Mutating a nanobody against a Fic/DOC family protein

The target is a Fic/DOC family protein from Eubacteriales, possibly a single domain of it: MYPWAGKVRSVDIAKSNMFCKVQFIETQADEIFGKLKNDCYLEGLPKEKFAKKAAYYFSEINALHPFREGNGRTQREFIRQLAYQSGYILHFSAISEQEMVQASIDSFVCNYKKMEALFIKIIKER

The starting nanobody, numbered sequentially rather than by an antibody scheme, is: EVQLVESGGGVVQPGGSLRLSCVASRINVGNNFMAWYRQTPGNQRDWLATILPDDKTFYADSVKGRFTVSRDNAKNTVYLQMNSLRPEDTALYYCRDLLGGYWGQGTLVTVSS

Computed backbone of the complex, before any changes:
């Protein structure tokens, strides 16, 4: 039994018409994390490029885990750790809940512009 | 249901070492992001270390160079080797399936002279 299957079933999965994302889950996760490994865990990137790529990976990982916490806490924690290792701090506290919700909704249909803008706004050198 | 069981905590003198273990069930530690946190009374849990499926590791500055996260996939177990322990390392230590959001019950480490 995959622990993910229970969480997906129990969380409110209302979006039956997602255009760019596969709803499931183990194969999708392997692909996302394989891409991250191939991107060298975003090490060595200039601040703006880091922010844009981090926004992409945050959005993709968030799509895998929206059901357990509902607000992206675990995904923010992972991306914060990733940034920390690359010499950056992501000040998520500067993003309102409404801003994060709006950016997340757009990212489910692969429009990452709002999320990128938020990450560029909150990223600082460590 | 995912279960994470930490062990290896205890009382140790400053400068000492401990190895914590986290045995997992219902998930494969080799395919998940596994992390260690700690908590002192009245404070939020602080992240310490993370290990990814390909053995990439991340560390908080407060423990980098002193703590090492590792795993043994055959035993489905994650380890935290803690060296050069200080009194401020006294805390309840938690294993976590980071993206699944599951926590263990914690194991207590006390560093005192």
């Amino acid at each position: 039994m995959y622990p993910w299957a229970g969480k997906v079933r129990s969380v409110d999965i209302a979006k039956s018409n997602m255009f760019c994302k596969v709803q499931f889950i183990e194969t999708q996760a392997d692909e996302i994390f394989g891409k991250l490994k191939n991107d060298c865990y975003l090490e060595g990137l200039p601040k703006e490029k880091f922010a844009k790529k981090a926004a992409y990976y945050f959005s993709e990982i968030n799509a895998l885990h929206p059901f357990r916490e509902g607000n992206g806490r675990t995904q923010r924690e992972f991306i914060r750790q990733l940034a920390y290792q690359s010499g950056y701090i992501l000040h998520f506290s500067a993003i309102s809940e409404q801003e994060m919700v709006q950016a997340s909704i757009d990212s489910f249909v692969c429009n990452y512009k709002k999320m990128e803008a938020l990450f560029i706004k909150i990223i600082k050198e460590r | 249901e995912v279960q994470l069981v930490e062990s290896g905590g205890g009382v140790v003198q400053p400068g000492g070492s401990l190895r914590l273990s986290c045995v997992a069930s219902r998930i494969n530690v080799g395919n998940n992001f596994m992390a260690w946190y700690r908590q002192t009374p009245g404070n939020q849990r602080d992240w310490l270390a993370t290990i990814l499926p390909d053995d990439k590791t991340f560390y908080a500055d407060s423990v980098k160079g002193r703590f090492t996260v590792s795993r043994d996939n055959a035993k489905n177990t994650v380890y935290l080797q803690m060296n050069s322990l200080r009194p401020e390392d006294t805390a309840l230590y938690y294993c976590r399936d980071l993206l699944g959001g599951y926590w263990g019950q914690g194991t207590l480490v006390t560093v005192s002279s």

Every effect described here is judged from a predicted interface, so structures and outcomes alike are computed, not measured.

Q: With the starting nanobody as the template, what comes of mutating leucine 52 to valine and leucine 99 to valine?

A: The candidate is a much poorer predicted binder, with no reliable pose. In the template, Leu52 in CDR2 rests on the target's Tyr41, and Leu99 in CDR3 on the target's Phe33 and Ile61. The shorter valines may fall short of these partners, though either could be responsible.

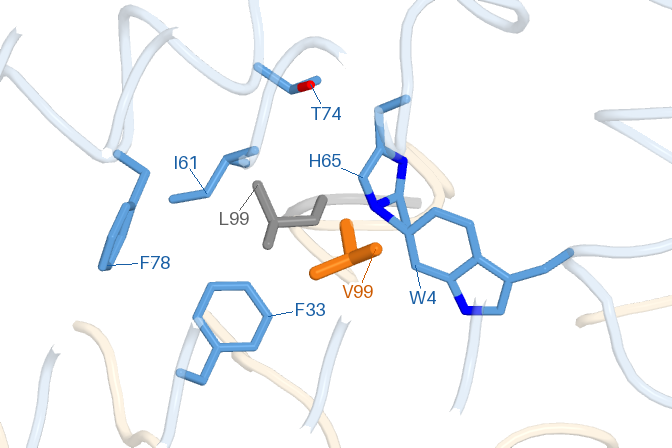
Leucine 99 to valine, overlaid on the template's pose near the target's Phe33 and Ile61, with the old side chain gray, the new one orange and target residues blue. Each close-up shows one of several predicted models, with close polar atoms joined by dashes; the text counts only contacts that most of the models share.

Q: What about leucine 98 to valine with glycine 100 to tryptophan, both in CDR3?

A: The pair is computed to be strongly unfavorable, leaving the binder's placement uncertain. The template's Leu98 lies against the target's helical Glu77 and Phe78, while Gly100 only grazes the target's Arg68. Lost packing or crowding by tryptophan could each explain it.

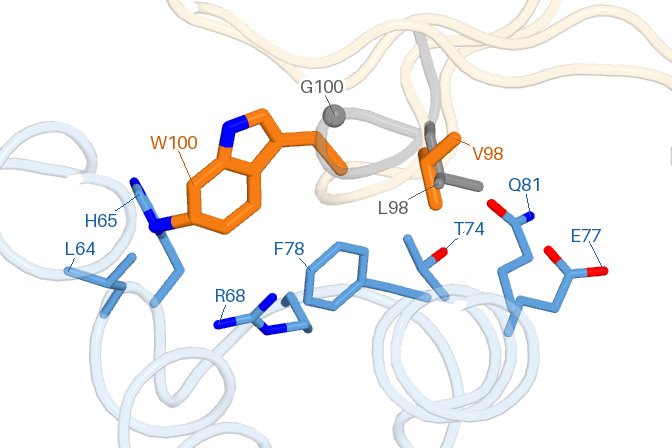
Leucine 98 to valine and glycine 100 to tryptophan, with the target's Arg68, Glu77 and Phe78.

Q: How does leucine 99 to tyrosine fare alone?

A: It makes a far poorer predicted binder that has no dependable pose. The site beside the target's Phe33 and Ile61 seems to suit leucine's flexible, nonpolar shape more than a long ring tipped with a hydroxyl.

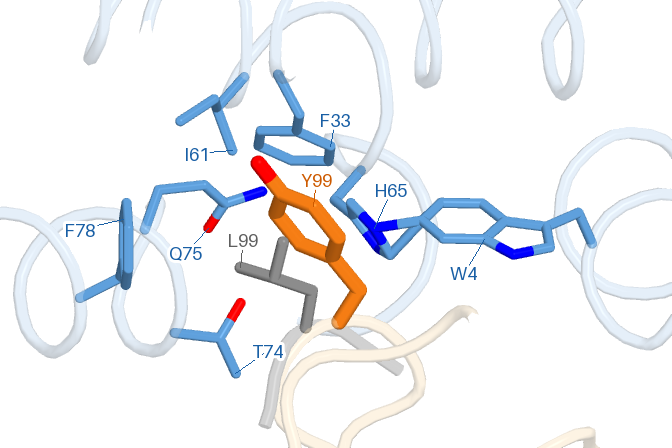
Leucine 99 to tyrosine, overlaid on the template's pose near the target's Phe33 and Ile61.

Q: And phenylalanine 58 to glutamate with leucine 98 to valine?

A: This is computed to be very unfavorable, and no clear binding mode emerges. Phe58 in CDR2 normally covers the target's Leu82 and Gln85, where glutamate would put a charge against a greasy side chain. Shortening Leu98 beside the target's Phe78 could matter as much.

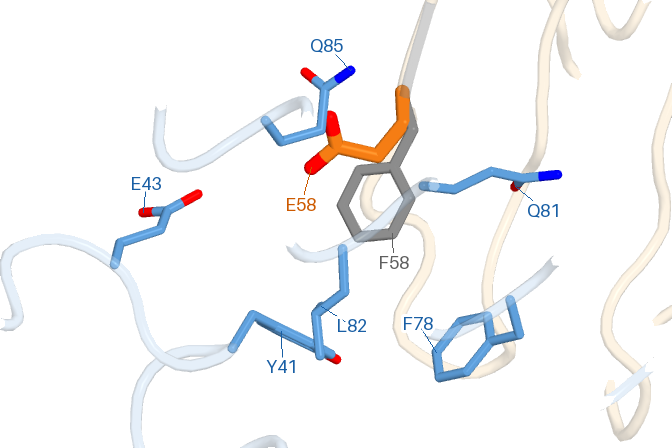
Phenylalanine 58 to glutamate, overlaid on the template's pose near the target's Leu82 and Gln85.

Q: What follows from valine 29 to leucine and leucine 98 to isoleucine?

A: The result is a much poorer predicted binder, lacking a trustworthy pose. Val29 in CDR1 has no lasting target contact, so suspicion falls on position 98, where isoleucine branches next to the backbone, as valine does, and may fit badly against the target's Glu77 and Phe78. An effect on CDR1's shape remains possible.

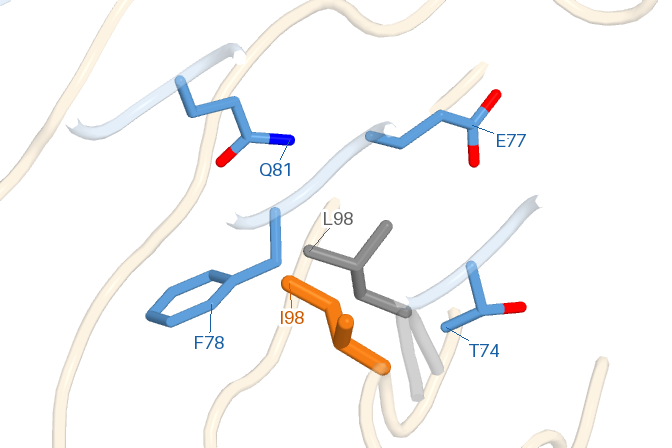
Leucine 98 to isoleucine, with the target's Glu77 and Phe78.

Q: What does tyrosine 59 to aspartate do in CDR2?

A: The mutation is computed to be favorable, and the candidate becomes the template. Both residues hydrogen bond to the target's Gln85 through the backbone, so that contact does not explain the gain. The neighboring Phe58 now also meets the target's Gln81, suggesting that this stretch settles more closely onto the helix.

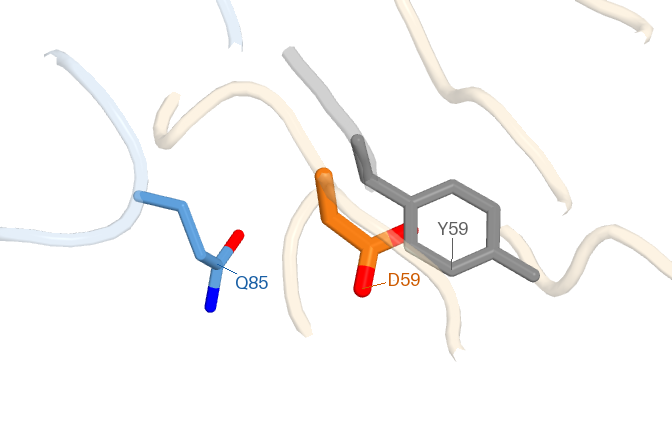
Tyrosine 59 to aspartate, with the target's Gln85.

Q: How do asparagine 31 to leucine and aspartate 54 to asparagine perform?

A: Together they give a far poorer predicted binder whose position is unresolved. Asn31 in CDR1 makes no regular target contact, but Asp54 in CDR2 leans on the target's Lys37 and Tyr41 and hydrogen bonds to the latter. An amide may serve that bond less well, although the leucine could instead disturb CDR1.

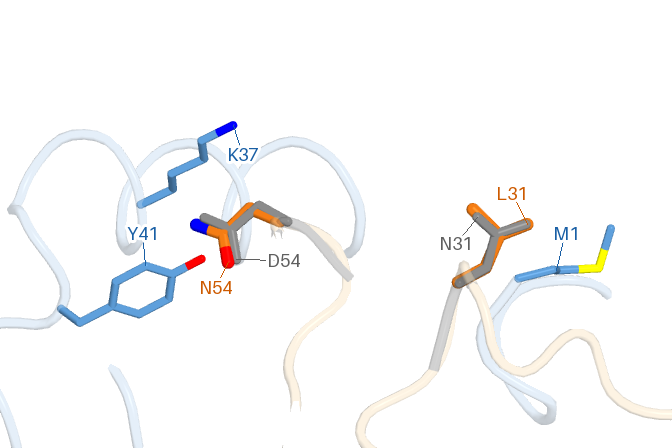
Aspartate 54 to asparagine and asparagine 31 to leucine, overlaid on the template's pose with the target's Lys37 and Tyr41.

Q: What happens with phenylalanine 58 to asparagine and aspartate 59 to lysine?

A: The combination is computed to be highly unfavorable, with no convincing pose. It removes the ring that spans the target's Gln81, Leu82 and Gln85, a plausible cause. Lysine could in principle keep the backbone bond to Gln85, but its reversed charge is not tested separately.

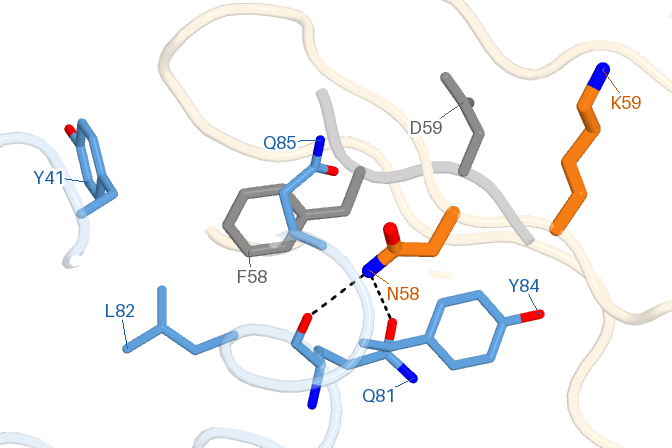
Phenylalanine 58 to asparagine and aspartate 59 to lysine, with the target's Gln81, Leu82 and Gln85.

Q: What is the effect of asparagine 28 to arginine with aspartate 97 to glutamate?

A: Predicted binding is essentially unchanged, and the template stays. Neither position 28 in CDR1 nor position 97 in CDR3 holds a steady target contact before or after, and glutamate preserves the acidic character of aspartate.

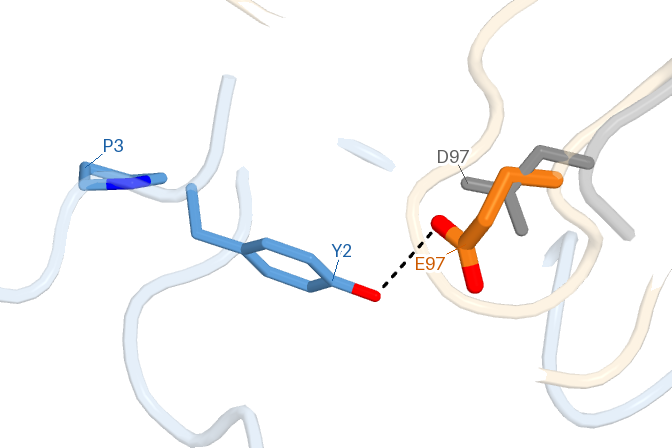
Aspartate 97 to glutamate, with the target's Tyr2 and Pro3.

Q: How about lysine 56 to glycine with phenylalanine 58 to isoleucine?

A: This candidate is a much poorer predicted binder and cannot be placed with confidence. Lys56 in CDR2 lies along the target's Tyr41 and forms a salt bridge with its Glu43, and glycine can do neither. Isoleucine is hydrophobic but lacks a broad face for the target's helix, so both mutations may contribute.

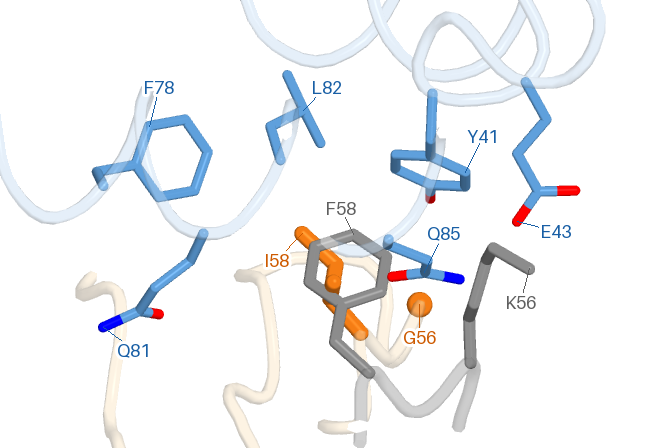
Lysine 56 to glycine and phenylalanine 58 to isoleucine, with the target's Tyr41, Glu43 and Leu82.

Q: What does aspartate 97 to serine do by itself?

A: It is computed to be strongly unfavorable, and the pose becomes uncertain. Target contacts offer no explanation, since Asp97 has no persistent ones. Because glutamate is tolerated, an acidic group here may help hold CDR3 in shape.

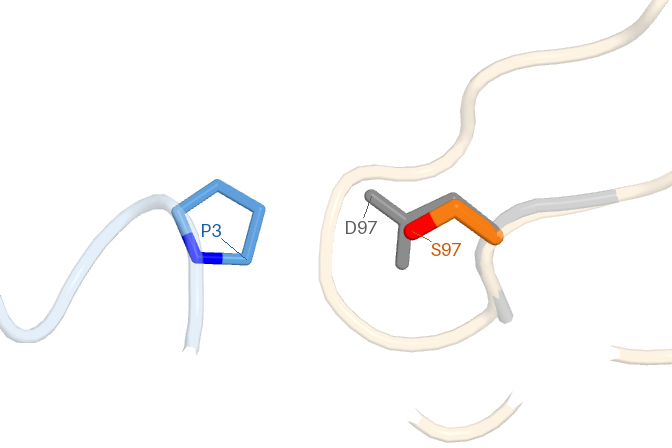
Aspartate 97 to serine, overlaid on the template's pose with the target's Pro3.

Q: What comes of asparagine 28 to leucine and phenylalanine 33 to valine, both in the binder's CDR1?

A: The candidate is a better predicted binder, and both mutations enter the template. Position 28 still makes no steady contact. The binder's Val33 keeps the old ring's contacts with the target's Phe33 and Phe78, and the binder's Leu52 and Phe58 now reach Phe78 too. The smaller side chain may let its neighbors close in, though its share of the gain is not isolated.

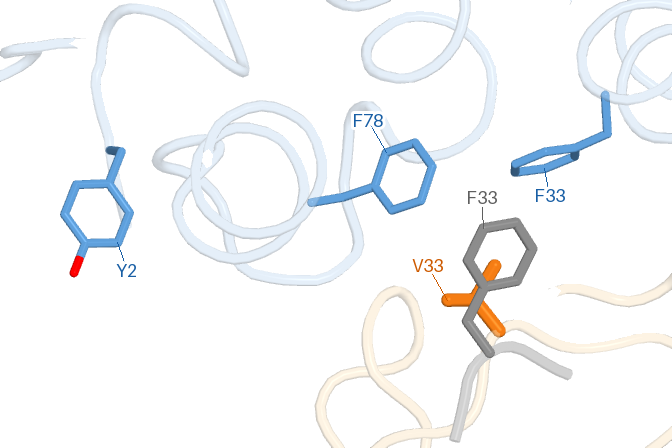
The binder's phenylalanine 33 to valine, with the target's Phe33 and Phe78.

Q: How does threonine 50 to isoleucine fare with leucine 99 to isoleucine?

A: The pair is computed to be very unfavorable and yields no reliable pose. Isoleucine lacks the hydroxyl with which Thr50 in CDR2 can hydrogen bond to the target's Gln81. Leu99 by now nestles among the target's Phe33, Ile61, His65 and Gln75, with a backbone bond to Thr74, and different branching may upset that fit.

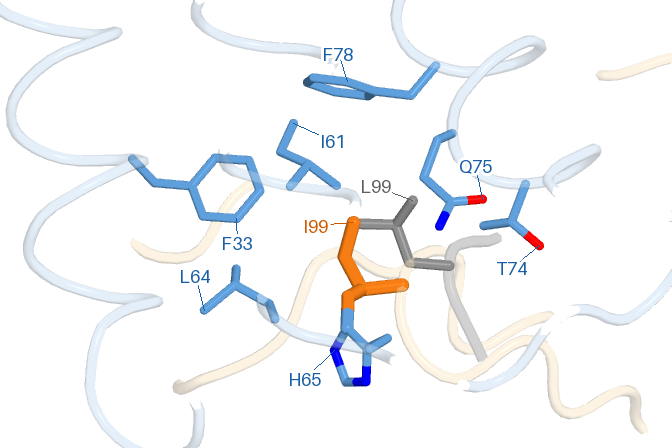
Leucine 99 to isoleucine, with the target's Phe33, Ile61, His65, Thr74 and Gln75.

Q: And leucine 52 to phenylalanine with aspartate 54 to asparagine?

A: They make a far poorer predicted binder, without a clear binding mode. Leu52 fits against the target's Tyr41 and Phe78, where a ring may be too bulky, and Asp54 hydrogen bonds to that same tyrosine. Asparagine 54 is shared with an earlier poor candidate, but neither isolates it.

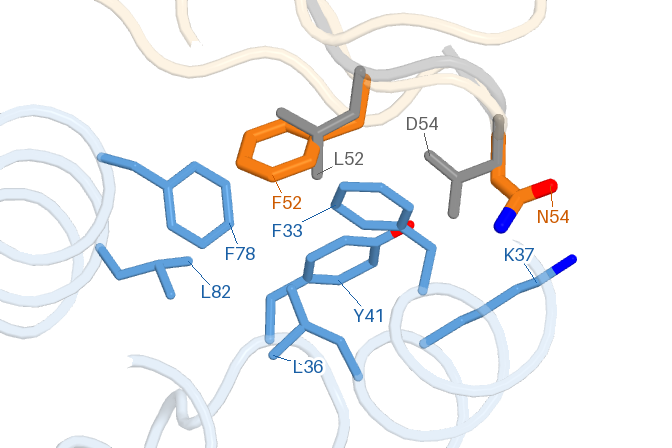
Leucine 52 to phenylalanine and aspartate 54 to asparagine, with the target's Lys37, Tyr41 and Phe78.

Q: What follows from lysine 56 to asparagine and leucine 99 to phenylalanine?

A: These are computed to be highly unfavorable, and the binder's placement is again doubtful. Asparagine cannot form the salt bridge to the target's Glu43. Phenylalanine brings a rigid ring to the site by the target's Ile61, where valine, isoleucine and tyrosine also appear only in poorer candidates.

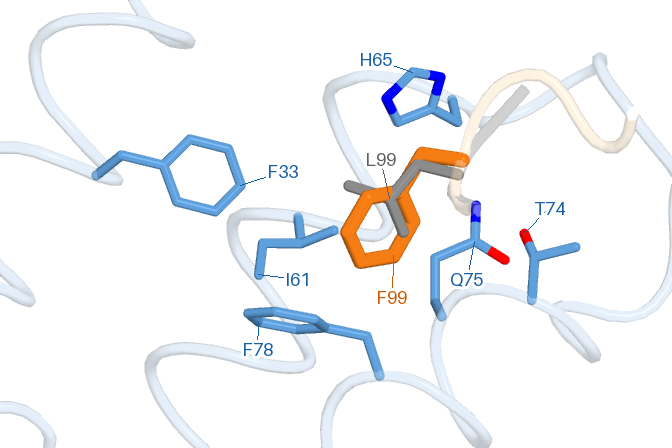
Leucine 99 to phenylalanine, overlaid on the template's pose near the target's Phe33, Ile61 and His65.

Q: What does phenylalanine 58 to tryptophan do?

A: It gives a better predicted binder and is carried into the template. Tryptophan touches the same target residues, Phe78, Gln81, Leu82 and Gln85, and the binder's Leu99 gains contact with Phe78. The wider ring probably covers this helical face more fully, consistent with the poor showing of candidates carrying glutamate, asparagine or isoleucine here.

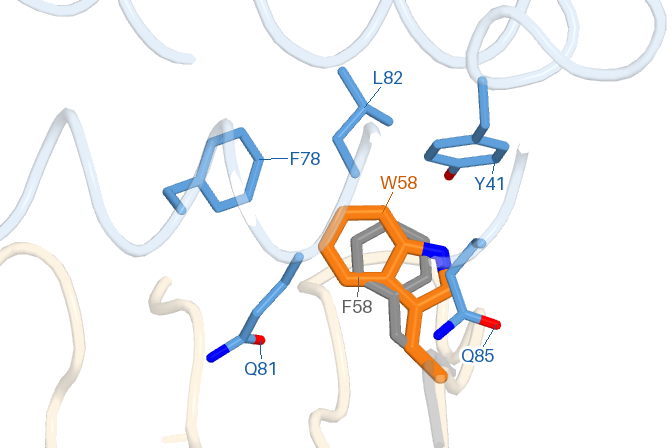
Phenylalanine 58 to tryptophan, with the target's Phe78, Gln81, Leu82 and Gln85.

Q: What about aspartate 54 to threonine with glycine 100 to asparagine?

A: The pair is computed to be favorable, and both mutations are kept. Thr54 retains the hydrogen bond to the target's Tyr41 and the contact with Lys37, and adds packing against the target's Phe33, perhaps through its methyl group. A negative charge is thus apparently unnecessary here. The binder's Pro53 also meets that phenylalanine, while Leu99 leaves it and rests against the target's His65. Asn100 only brushes the target's His65 and Arg68, but credit cannot be divided between the mutations.

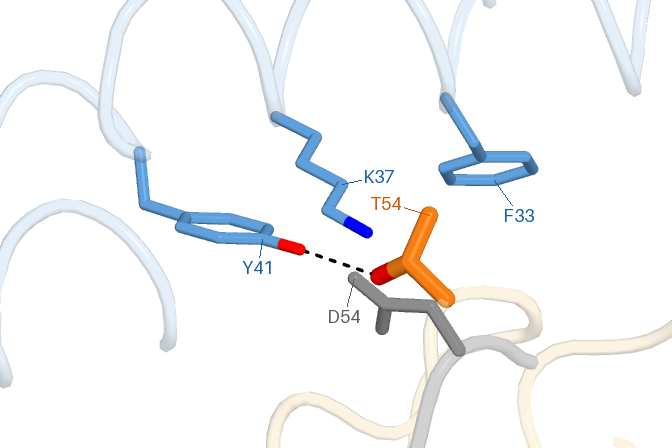
Aspartate 54 to threonine, with the target's Phe33, Lys37 and Tyr41.

This last template is the best design overall, a far better predicted binder than the start, with a confidently modelled interface. It carries Leu28, Val33, Thr54, Trp58, Asp59 and Asn100: EVQLVESGGGVVQPGGSLRLSCVASRILVGNNVMAWYRQTPGNQRDWLATILPTDKTWDADSVKGRFTVSRDNAKNTVYLQMNSLRPEDTALYYCRDLLNGYWGQGTLVTVSS

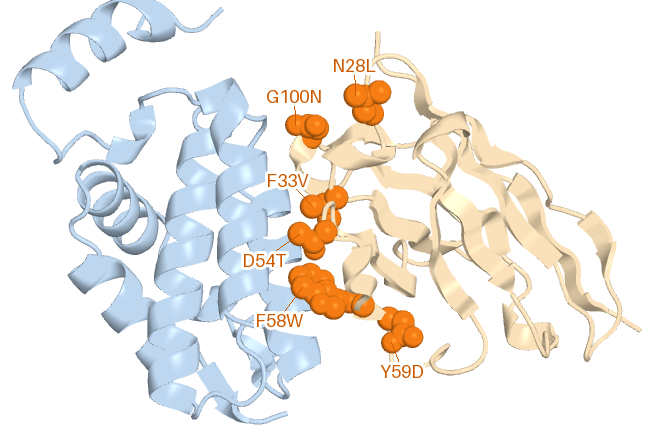
The whole final complex, with the target pale blue, the binder pale orange and the side chains that differ from the start as orange spheres.

Q: What does this target want from a binder?

A: The predictions favor closely fitted hydrophobic side chains around the target's Phe78: a broad aromatic at binder position 58, best tryptophan, leucines at 52, 98 and 99, and a compact valine at 33. Around this core, they favor Thr54 bonding to the target's Tyr41 and Lys56 pairing with its Glu43. The binder's Trp47 and Thr50 hydrogen bond to the target's Gln81, Tyr37 and Arg96 engage its Glu77, and Asp61 meets its Tyr84 and Arg126, though of these only Thr50 is varied. Acidic residues are favored at binder positions 59 and 97, even without a steady side-chain contact to the target.

The clearest things to avoid are tyrosine at 99 and serine at 97, each computed to be strongly unfavorable alone. Paired mutations also argue, less directly, against reshaping any of the core leucines, removing the ring at 58, giving up the lysine at 56, or placing isoleucine at 50 or asparagine at 54.